# Shaping a minibinder against an IS200/IS605 transposase

The surface this binder starts on combines exposed hydrophobic side chains, several charged groups and stretches of backbone available for hydrogen bonding. It belongs to an IS200/IS605 family transposase from Bacteroidota, and the sequence shown may be one domain of that protein.

Target sequence: MIHSFVRNYLHITWSSKERIKVFNSFRVRISVKNFILEKTKEIQIPVLSVNVQSEHIHLLVDLPSDICLADFVQKVKGSSSYWINQERLVDGRFSWQRGYGAFSVSASQLEIVKSYIINQDSHHKIKSFEEEYNEWKNNYGFFDD

Starting binder, 63 residues: MLELVIFDTKKGNLVILLKDGDRILQAKEFPASDDPTSEEVIRILREKGLNRLADMVEEYLNQ

Predicted starting complex, target first:
């Protein structure tokens, strides 16, 4: 790696094509947020948060000094649009608007990260989350309605 | 440690859990036929008295 010490915190934003409100469903917002978080982990670029709104995305990233911002954004936008269409998460063909906004942020604007587990079980678990939940319901007799 | 866990059941129902280690503290299940908005999820959780869970979900959505 390089011998320099660089922190480049960026707030990046982009929207659905024509700012159409496509992410109204809770399931859709959660799925898109999780996909982007996992995708950015795959490409080893630390993302501190992903906020999915009804028609746009806010991404907070610590961008490595040897990574082109435009290439990073295009990877995330390209893979997410492809995945949204493959999963048919929205009606019709989905696309992002061309372009993005990016703005520097100070380190004092960073927030504490808590643990969140979305549509996956922990590695090496004996019981799935569904099994735990069903046992919990049976033991306490809870009904959602 | 508190964890927010969100998953789909085999039947397609949406389950939202608040866990502390192996202990489930709060939970809400939505049928597969429901497709609530994020605002509706938060509202329903608070209506059911699941305020800690609602706080975690709201925080997650805004992170």
């Amino acid at each position: 790696m390089i011998h320099s010490f660089v922190r480049n915190y960026l707030h990046i934003t982009w929207s659905s094509k024509e700012r159409i409100k496509v992410f109204n469903s809770f399931r859709v917002r959660i799925s898109v947020k999780n996909f982007i978080l996992e995708k950015t982990k795959e490409i080893q670029i630390p993302v501190l948060s992903v906020n999915v709104q009804s028609e746009h995305i806010h991404l907070l990233v610590d961008l490595p000094s040897d990574i082109c911002l435009a290439d990073f954004v295009q990877k995330v936008k390209g893979s997410s649009s492809y995945w949204i269409n493959q999963e048919r998460l929205v009606d019709g063909r989905f696309s992002w608007q061309r372009g993005y906004g990016a703005f520097s942020v100070s380190a004092s604007q960073l927030e504490i990260v808590k643990s969140y587990i979305i549509n996956q079980d922990s590695h090496h678990k004996i019981k799935s989350f569904e099994e735990e939940y069903n046992e919990w319901k049976n033991n306490y007799g809870f009904f959602d309605d | 440690m508190l964890e927010l866990v969100i998953f789909d059941t085999k039947k397609g129902n949406l389950v939202i859990l608040l866990k502390d280690g192996d202990r489930i503290l709060q939970a809400k299940e939505f049928p597969a036929s429901d497709d609530p908005t994020s605002e509706e999820v938060i509202r329903i959780l608070r209506e059911k008295g699941l305020n800690r869970l609602a706080d975690m979900v709201e925080e997650y959505l805004n992170q």

The binder's I6, L14, I16, V41, V57 and L61 gather around target F26, while binder D8 forms a salt bridge with the neighbouring target R27. The binder's C-terminal end meets target K33, V50 and N51. Its first strand hydrogen bonds to the backbone of target S115, I117 and N119, and its sheet covers target F129, Y133 and W136.

Every structure and effect described here is predicted, and none comes from a binding measurement. Each candidate adds mutations to the reference, the best binder so far, and is compared with it.

## The edges of the starting interface

Candidate 1 changes I to R at position 24 and Y to W at position 60. Binder I24 rests against target W136, and Y60 against target I30 and K33. The pair is predicted to be neutral, so the reference stays. W60 keeps those partners, R24 finds no lasting one, and the binder shifts, trading some first-strand contacts for new ones through its N62. These changes may offset each other.

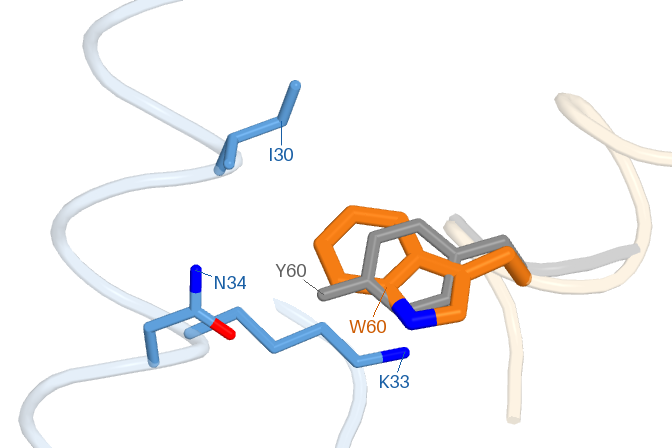
Y to W at position 60 near target I30, K33 and N34, with the old binder laid onto the new pose (old side chain gray, new orange, target residues blue). These views use one predicted model apiece and draw its polar contacts as dashes; the text follows the consensus of the predictions, so the two can differ.

Candidate 2 combines K to A at position 19 with P to D at position 36. Binder K19 forms a salt bridge with target E132, and the backbone of P36 hydrogen bonds to that of target F26. Predicted affinity is lower, and the pair is dropped. The binder cannot be placed reliably, so the cause is uncertain. Removing the charge or loosening the proline loop could each contribute.

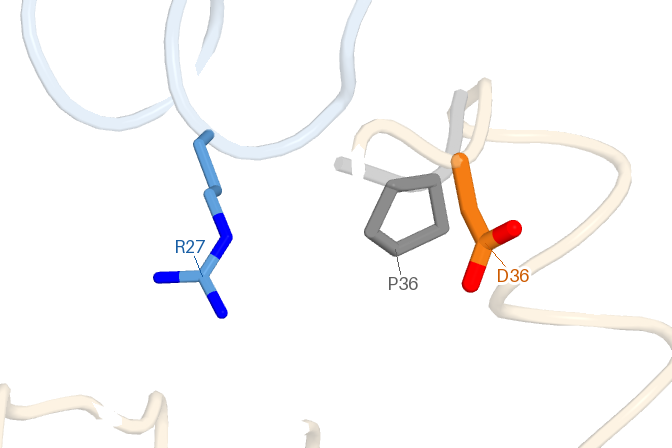
P to D at position 36, beside target R27.

Candidate 3 carries A to P at position 32, S to N at position 38 and L to I at position 61. The original residues respectively graze target R27, lean on target R29 and contact target F26. The calculation disfavors this set, and it is discarded. With no dependable model of the complex, the loss cannot be traced to any one mutation.

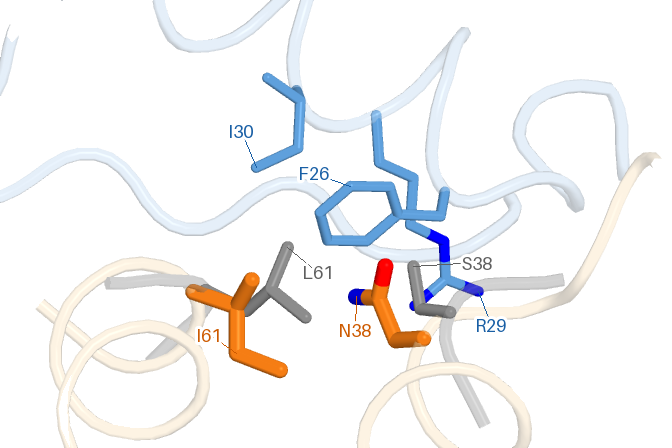
L to I at position 61 and S to N at position 38, with target F26, R29 and I30.

Candidate 4 changes K to N at position 48, where the binder's first helix only brushes target D145. Predicted affinity is about the same, and the lysine stays. The asparagine makes no persistent contact, suggesting that the nearby opposite charges contribute little.

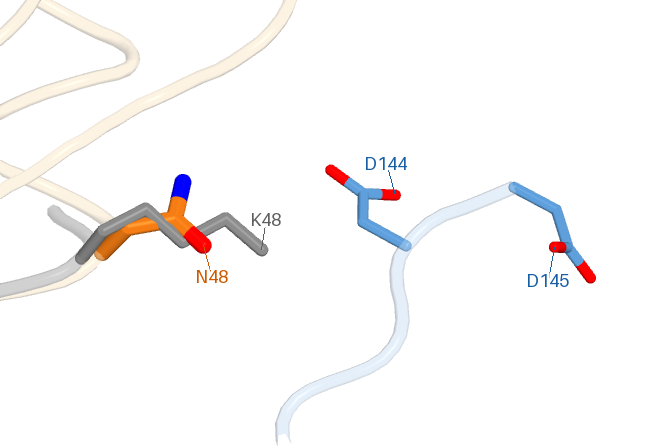
K to N at position 48, near target D144 and D145.

## The binder's sheet and tail

Candidate 5 brings I to A at position 6, G to W at position 12 and I to N at position 24. Binder I6 touches target F26 and I118 and pairs with the target backbone. The backbone of G12 hydrogen bonds to target R27, and I24 lies against target W136. This is a poorer predicted binder and is set aside. Its placement is unresolved, though alanine could leave a hydrophobic gap, and tryptophan may not fit where glycine does.

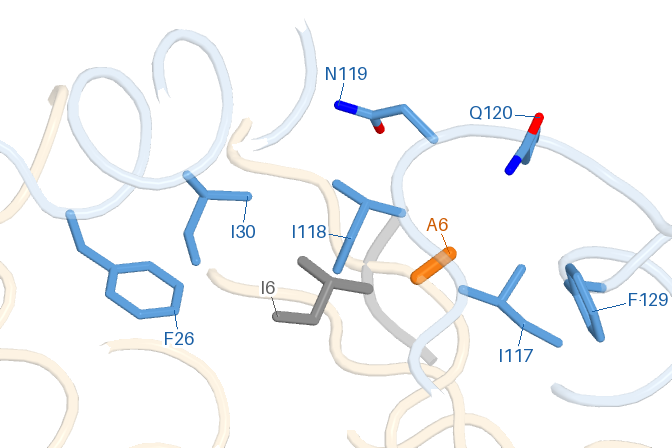
I to A at position 6, laid onto the earlier pose, with target F26, I30, I117, I118, N119, Q120 and F129.

Candidate 6 changes A to G at position 27, a third-strand site that sits against target Y133 and W136. The calculation shows no preference, leaving the reference in place. Glycine only skims target W136 and F143, while binder I24 gains contact with target E132. The alanine's methyl group appears dispensable.

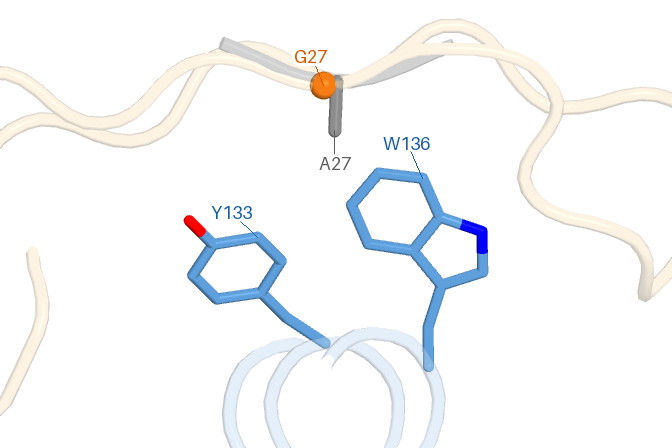
A to G at position 27, facing target Y133 and W136.

Candidate 7 joins E to N at position 3, I to Y at position 6 and Q to W at position 63. Binder E3 grazes target S115 and I117, I6 contacts target F26 and I118, and the backbone of Q63 hydrogen bonds to target K33 and V50. The set is predicted to be neutral and is not kept. In a shifted pose, N3 and Y6 lack steady partners, while W63 lies against target K33 and L37 and retains the V50 bond. Gains elsewhere, including a salt bridge from binder D35 to target R27, may compensate for the first strand's losses.

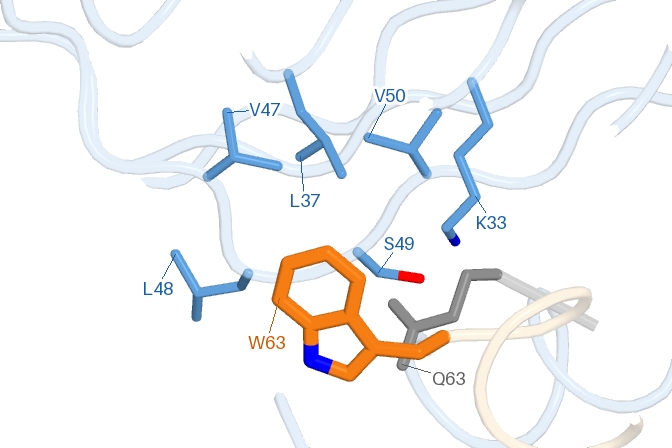
Q to W at position 63, with the old binder laid onto the new pose beside target K33, L37, V47, L48, S49 and V50.

## The second helix and the surface around target R27

Candidate 8 changes R to E at position 52, a second-helix site with no lasting target contact. The result is a predicted gain, and it becomes the reference. E52 makes no steady contact either, but the pose shifts. Binder D35 pairs with target R27, Y60 hydrogen bonds to target N34, and L61 meets target R29, while first-strand contacts with target Y116 and I117 are lost. The effect is probably indirect: a more negative binder may suit this basic patch.

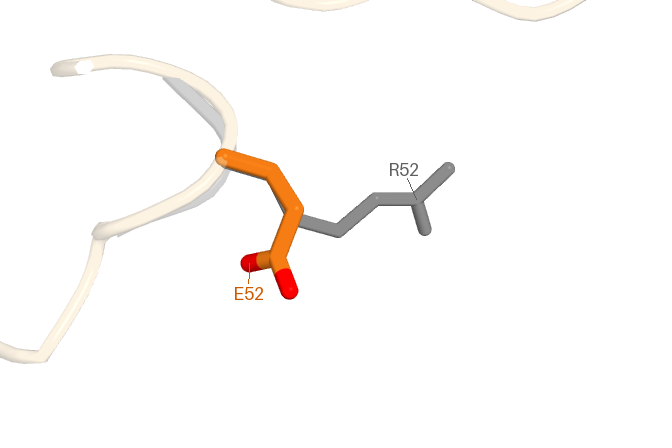
R to E at position 52, with the old binder laid onto the new pose and no target residue close enough to draw.

Candidate 9 changes D to S at position 8, whose carboxylate forms a salt bridge with target R27. This is predicted to be deleterious, so aspartate stays. Serine holds no steady contact, and the binder moves, recovering some first-strand contacts but losing the bridge from its D35 to target R27. D8 may help hold the arginine where other binder groups can reach it.

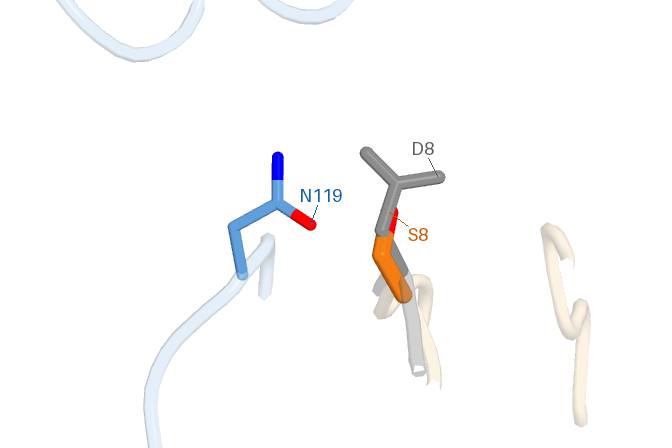
D to S at position 8 near target N119, with the old binder laid onto the new pose.

Candidate 10 combines P to L at position 36, L to I at position 61 and Q to L at position 63. Binder P36 and Q63 make backbone hydrogen bonds with target F26 and V50 respectively, and L61 nestles against target F26, R29 and I30. A large predicted loss rules the set out. No trustworthy pose emerges to explain it. P36 is also replaced in candidate 2, which hints that its rigidity matters, but neither case isolates it.

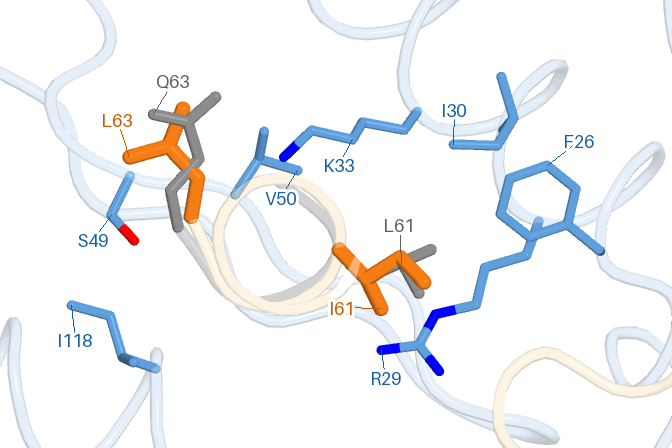
Q to L at position 63 and L to I at position 61, laid onto the earlier pose, with target F26, R29, I30, K33, S49, V50 and I118.

Candidate 11 carries N to D at position 13, L to Q at position 17 and L to V at position 61. Binder N13 just reaches target R27, L17 now has no regular partner, and L61 contacts target F26, R29 and I30. This is a better predicted binder, and all three mutations enter the reference. V61 preserves the leucine's contacts, D13 still only grazes R27, and Q17 remains unengaged, while binder Q63 gains contacts with target K33. Extra negative charge near the arginine may help, but the credit belongs to the set.

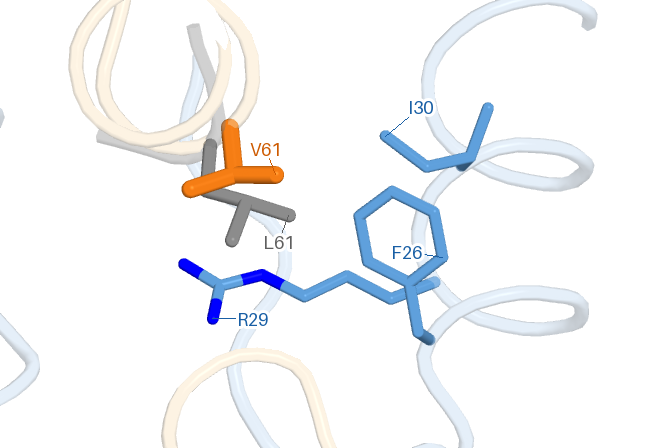
L to V at position 61, against target F26, R29 and I30.

## Acidic side chains near target R27 and K125

Candidate 12 changes D to M at position 13, at the fringe of target R27. Predicted affinity falls, and D13 is retained. Methionine finds no stable contact, and R27 loses its bonds to binder G12, D34 and D35. The aspartate seems to support this network despite its slight direct contact, perhaps through electrostatic attraction.

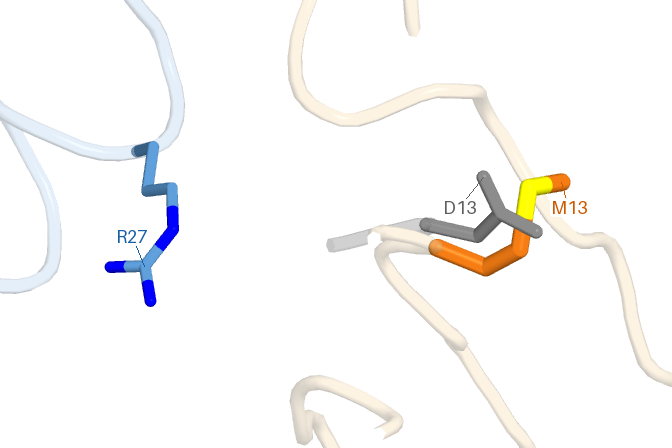
D to M at position 13, near target R27.

Candidate 13 changes E to T at position 39, which lightly touches target K125 from the first helix. The mutation is disfavored by the calculation and dropped. Threonine has no steady partner, and binder Q63 loses contacts with target K33. Weaker charge attraction could be responsible, as could threonine's poorer fit in a helix.

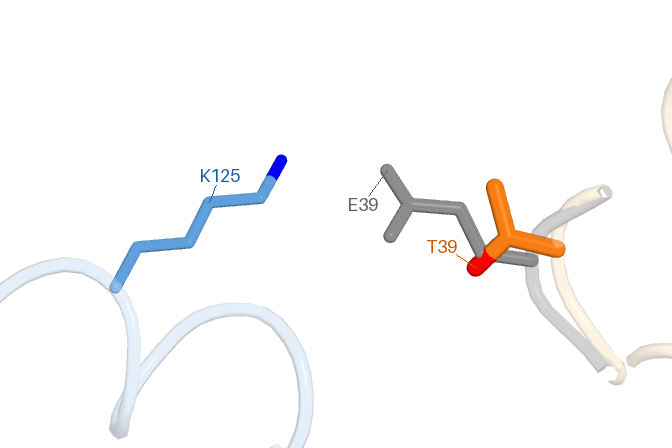
E to T at position 39, near target K125.

Candidate 14 changes D to Q at position 8, the salt bridge partner of target R27. Predicted affinity is far lower, so the reference stands. Glutamine still hydrogen bonds to the arginine, while binder Q63 loses contacts with target K33. Together with the serine result, this suggests that the charge itself matters. The contacts do not explain why the loss is so large here.

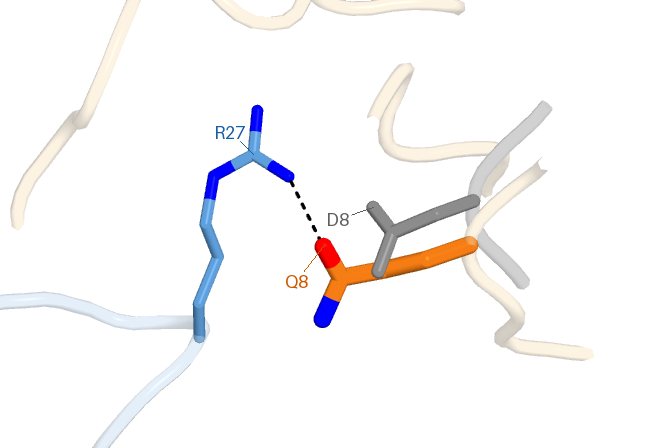
D to Q at position 8, beside target R27.

## The helices and the C-terminal end

Candidate 15 pairs L to I at position 45 with E to I at position 58. Neither helical residue has a sustained contact with the target. The pair is predicted to be beneficial and joins the reference. Neither isoleucine engages the target, and binder Q63 stops resting on target K33, so the contacts offer no explanation. Altered packing within the binder is one possibility.

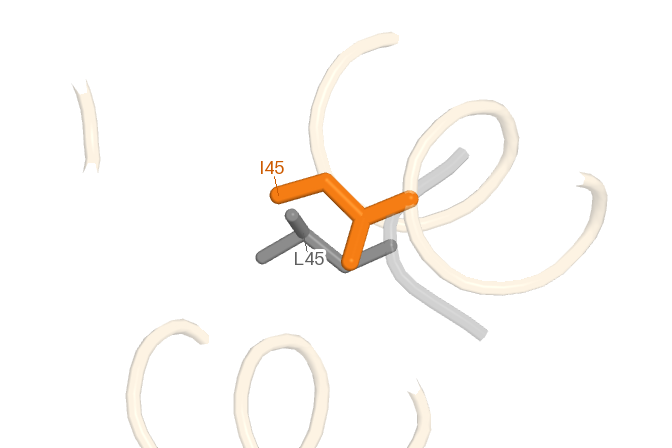
L to I at position 45, with no target residue close enough to draw.

Candidate 16 changes V to I at position 61, which touches target F26 and R29 and hydrogen bonds to R29 through its backbone. Predicted affinity is essentially unchanged, and valine stays. Isoleucine touches both residues without the hydrogen bond, so the site apparently has room for another carbon. This cautions against blaming I61 alone for candidates 3 and 10.

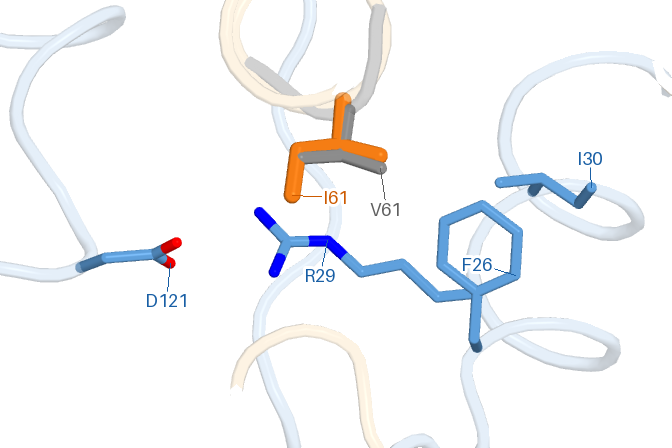
V to I at position 61, with target F26, R29, I30 and D121.

Candidate 17 changes N to R at position 62. The asparagine hydrogen bonds to target R29 and N51 and lies against target I118. The outcome is a predicted loss, and N62 remains. Arginine keeps only the I118 contact, and binder V61 loses its bond to target R29. A long cationic side chain probably suits the space beside that arginine less well than a short amide.

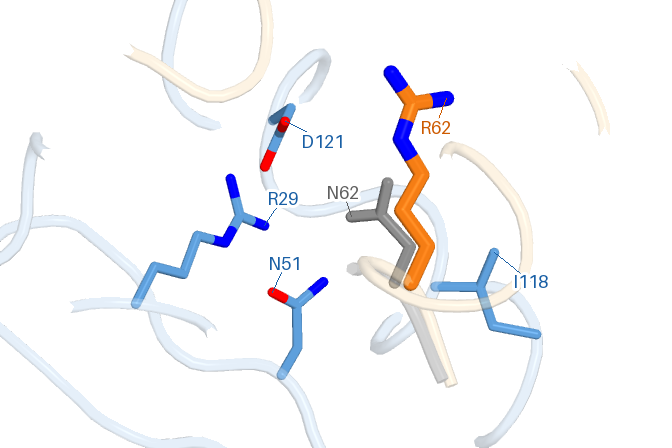
N to R at position 62, among target R29, N51, I118 and D121.

## The strands and loop beside target F26 and R27

Candidate 18 combines D to Y at position 8 with L to E at position 14. Binder D8 pairs with target R27, and L14 sits against target F26. The calculation disfavors the pair, and neither is kept. Y8 and E14 touch the same partners, but R27 loses its salt bridges and its bond to binder D34. Both the missing charge at position 8 and a carboxylate against an aromatic ring are plausible costs.

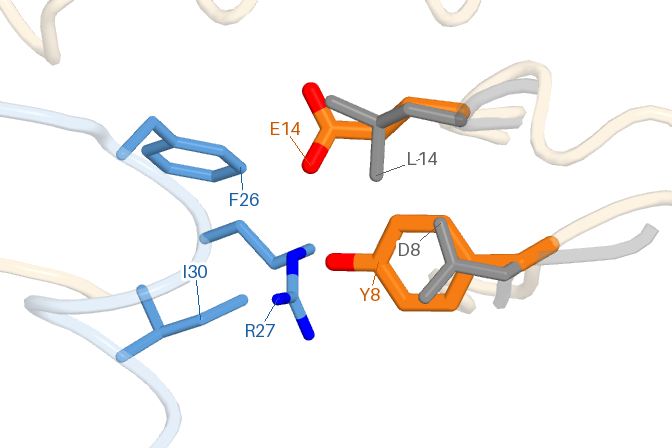
L to E at position 14 and D to Y at position 8, with target F26, R27 and I30.

Candidate 19 changes D to G at position 34, a loop residue whose backbone hydrogen bonds to target R27. The mutation is predicted to be neutral and is not adopted. Glycine preserves that bond, although binder V61 loses its own to target R29. The side chain likely matters little because the backbone makes the contact.

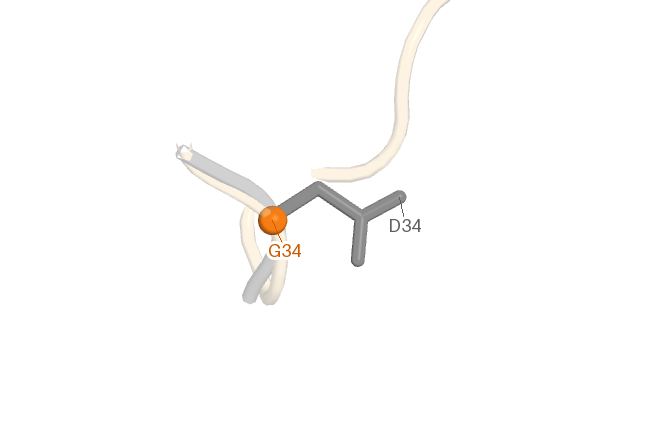
D to G at position 34, with no target residue close enough to draw.

## What this target wants from a binder

The best design overall is candidate 15, a far better predicted binder than the start, with a confidently modelled interface. It carries the mutations of candidates 8, 11 and 15, giving it D13, Q17, I45, E52, I58 and V61.

Final binder: MLELVIFDTKKGDLVIQLKDGDRILQAKEFPASDDPTSEEVIRIIREKGLNELADMVIEYVNQ

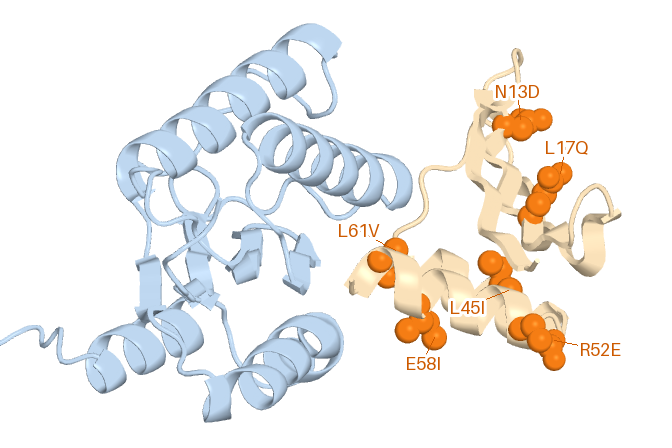
The final complex, with the target pale blue, the binder pale orange and side chains that differ from the start as orange spheres.

The predictions favor a hydrophobic cradle for target F26, supplied here by binder I6, L14, I16, V41, V57 and V61. Position 61 accepts valine or isoleucine. The starting contacts with target F129, Y133 and W136 are absent from the final model and appear dispensable.

Around target R27, the predictions favor negative charge. Binder D8 and D35 make salt bridges, D13 sits nearby, and the backbones at positions 12 and 34 add hydrogen bonds. Glutamate is also preferred at positions 39 and 52, despite little or no direct contact.

At the C-terminal end, the favored arrangement has an aromatic residue at position 60 against target I30 and K33, a short amide at 62 bonding to target R29 and N51, and the backbone of 63 paired with target V50.

The calculations argue against removing the acids at binder positions 8, 13 and 39 or placing arginine at 62. Replacing P36, enlarging G12 or putting a charge at position 14 also looks risky, although those mutations appear only in combination with others.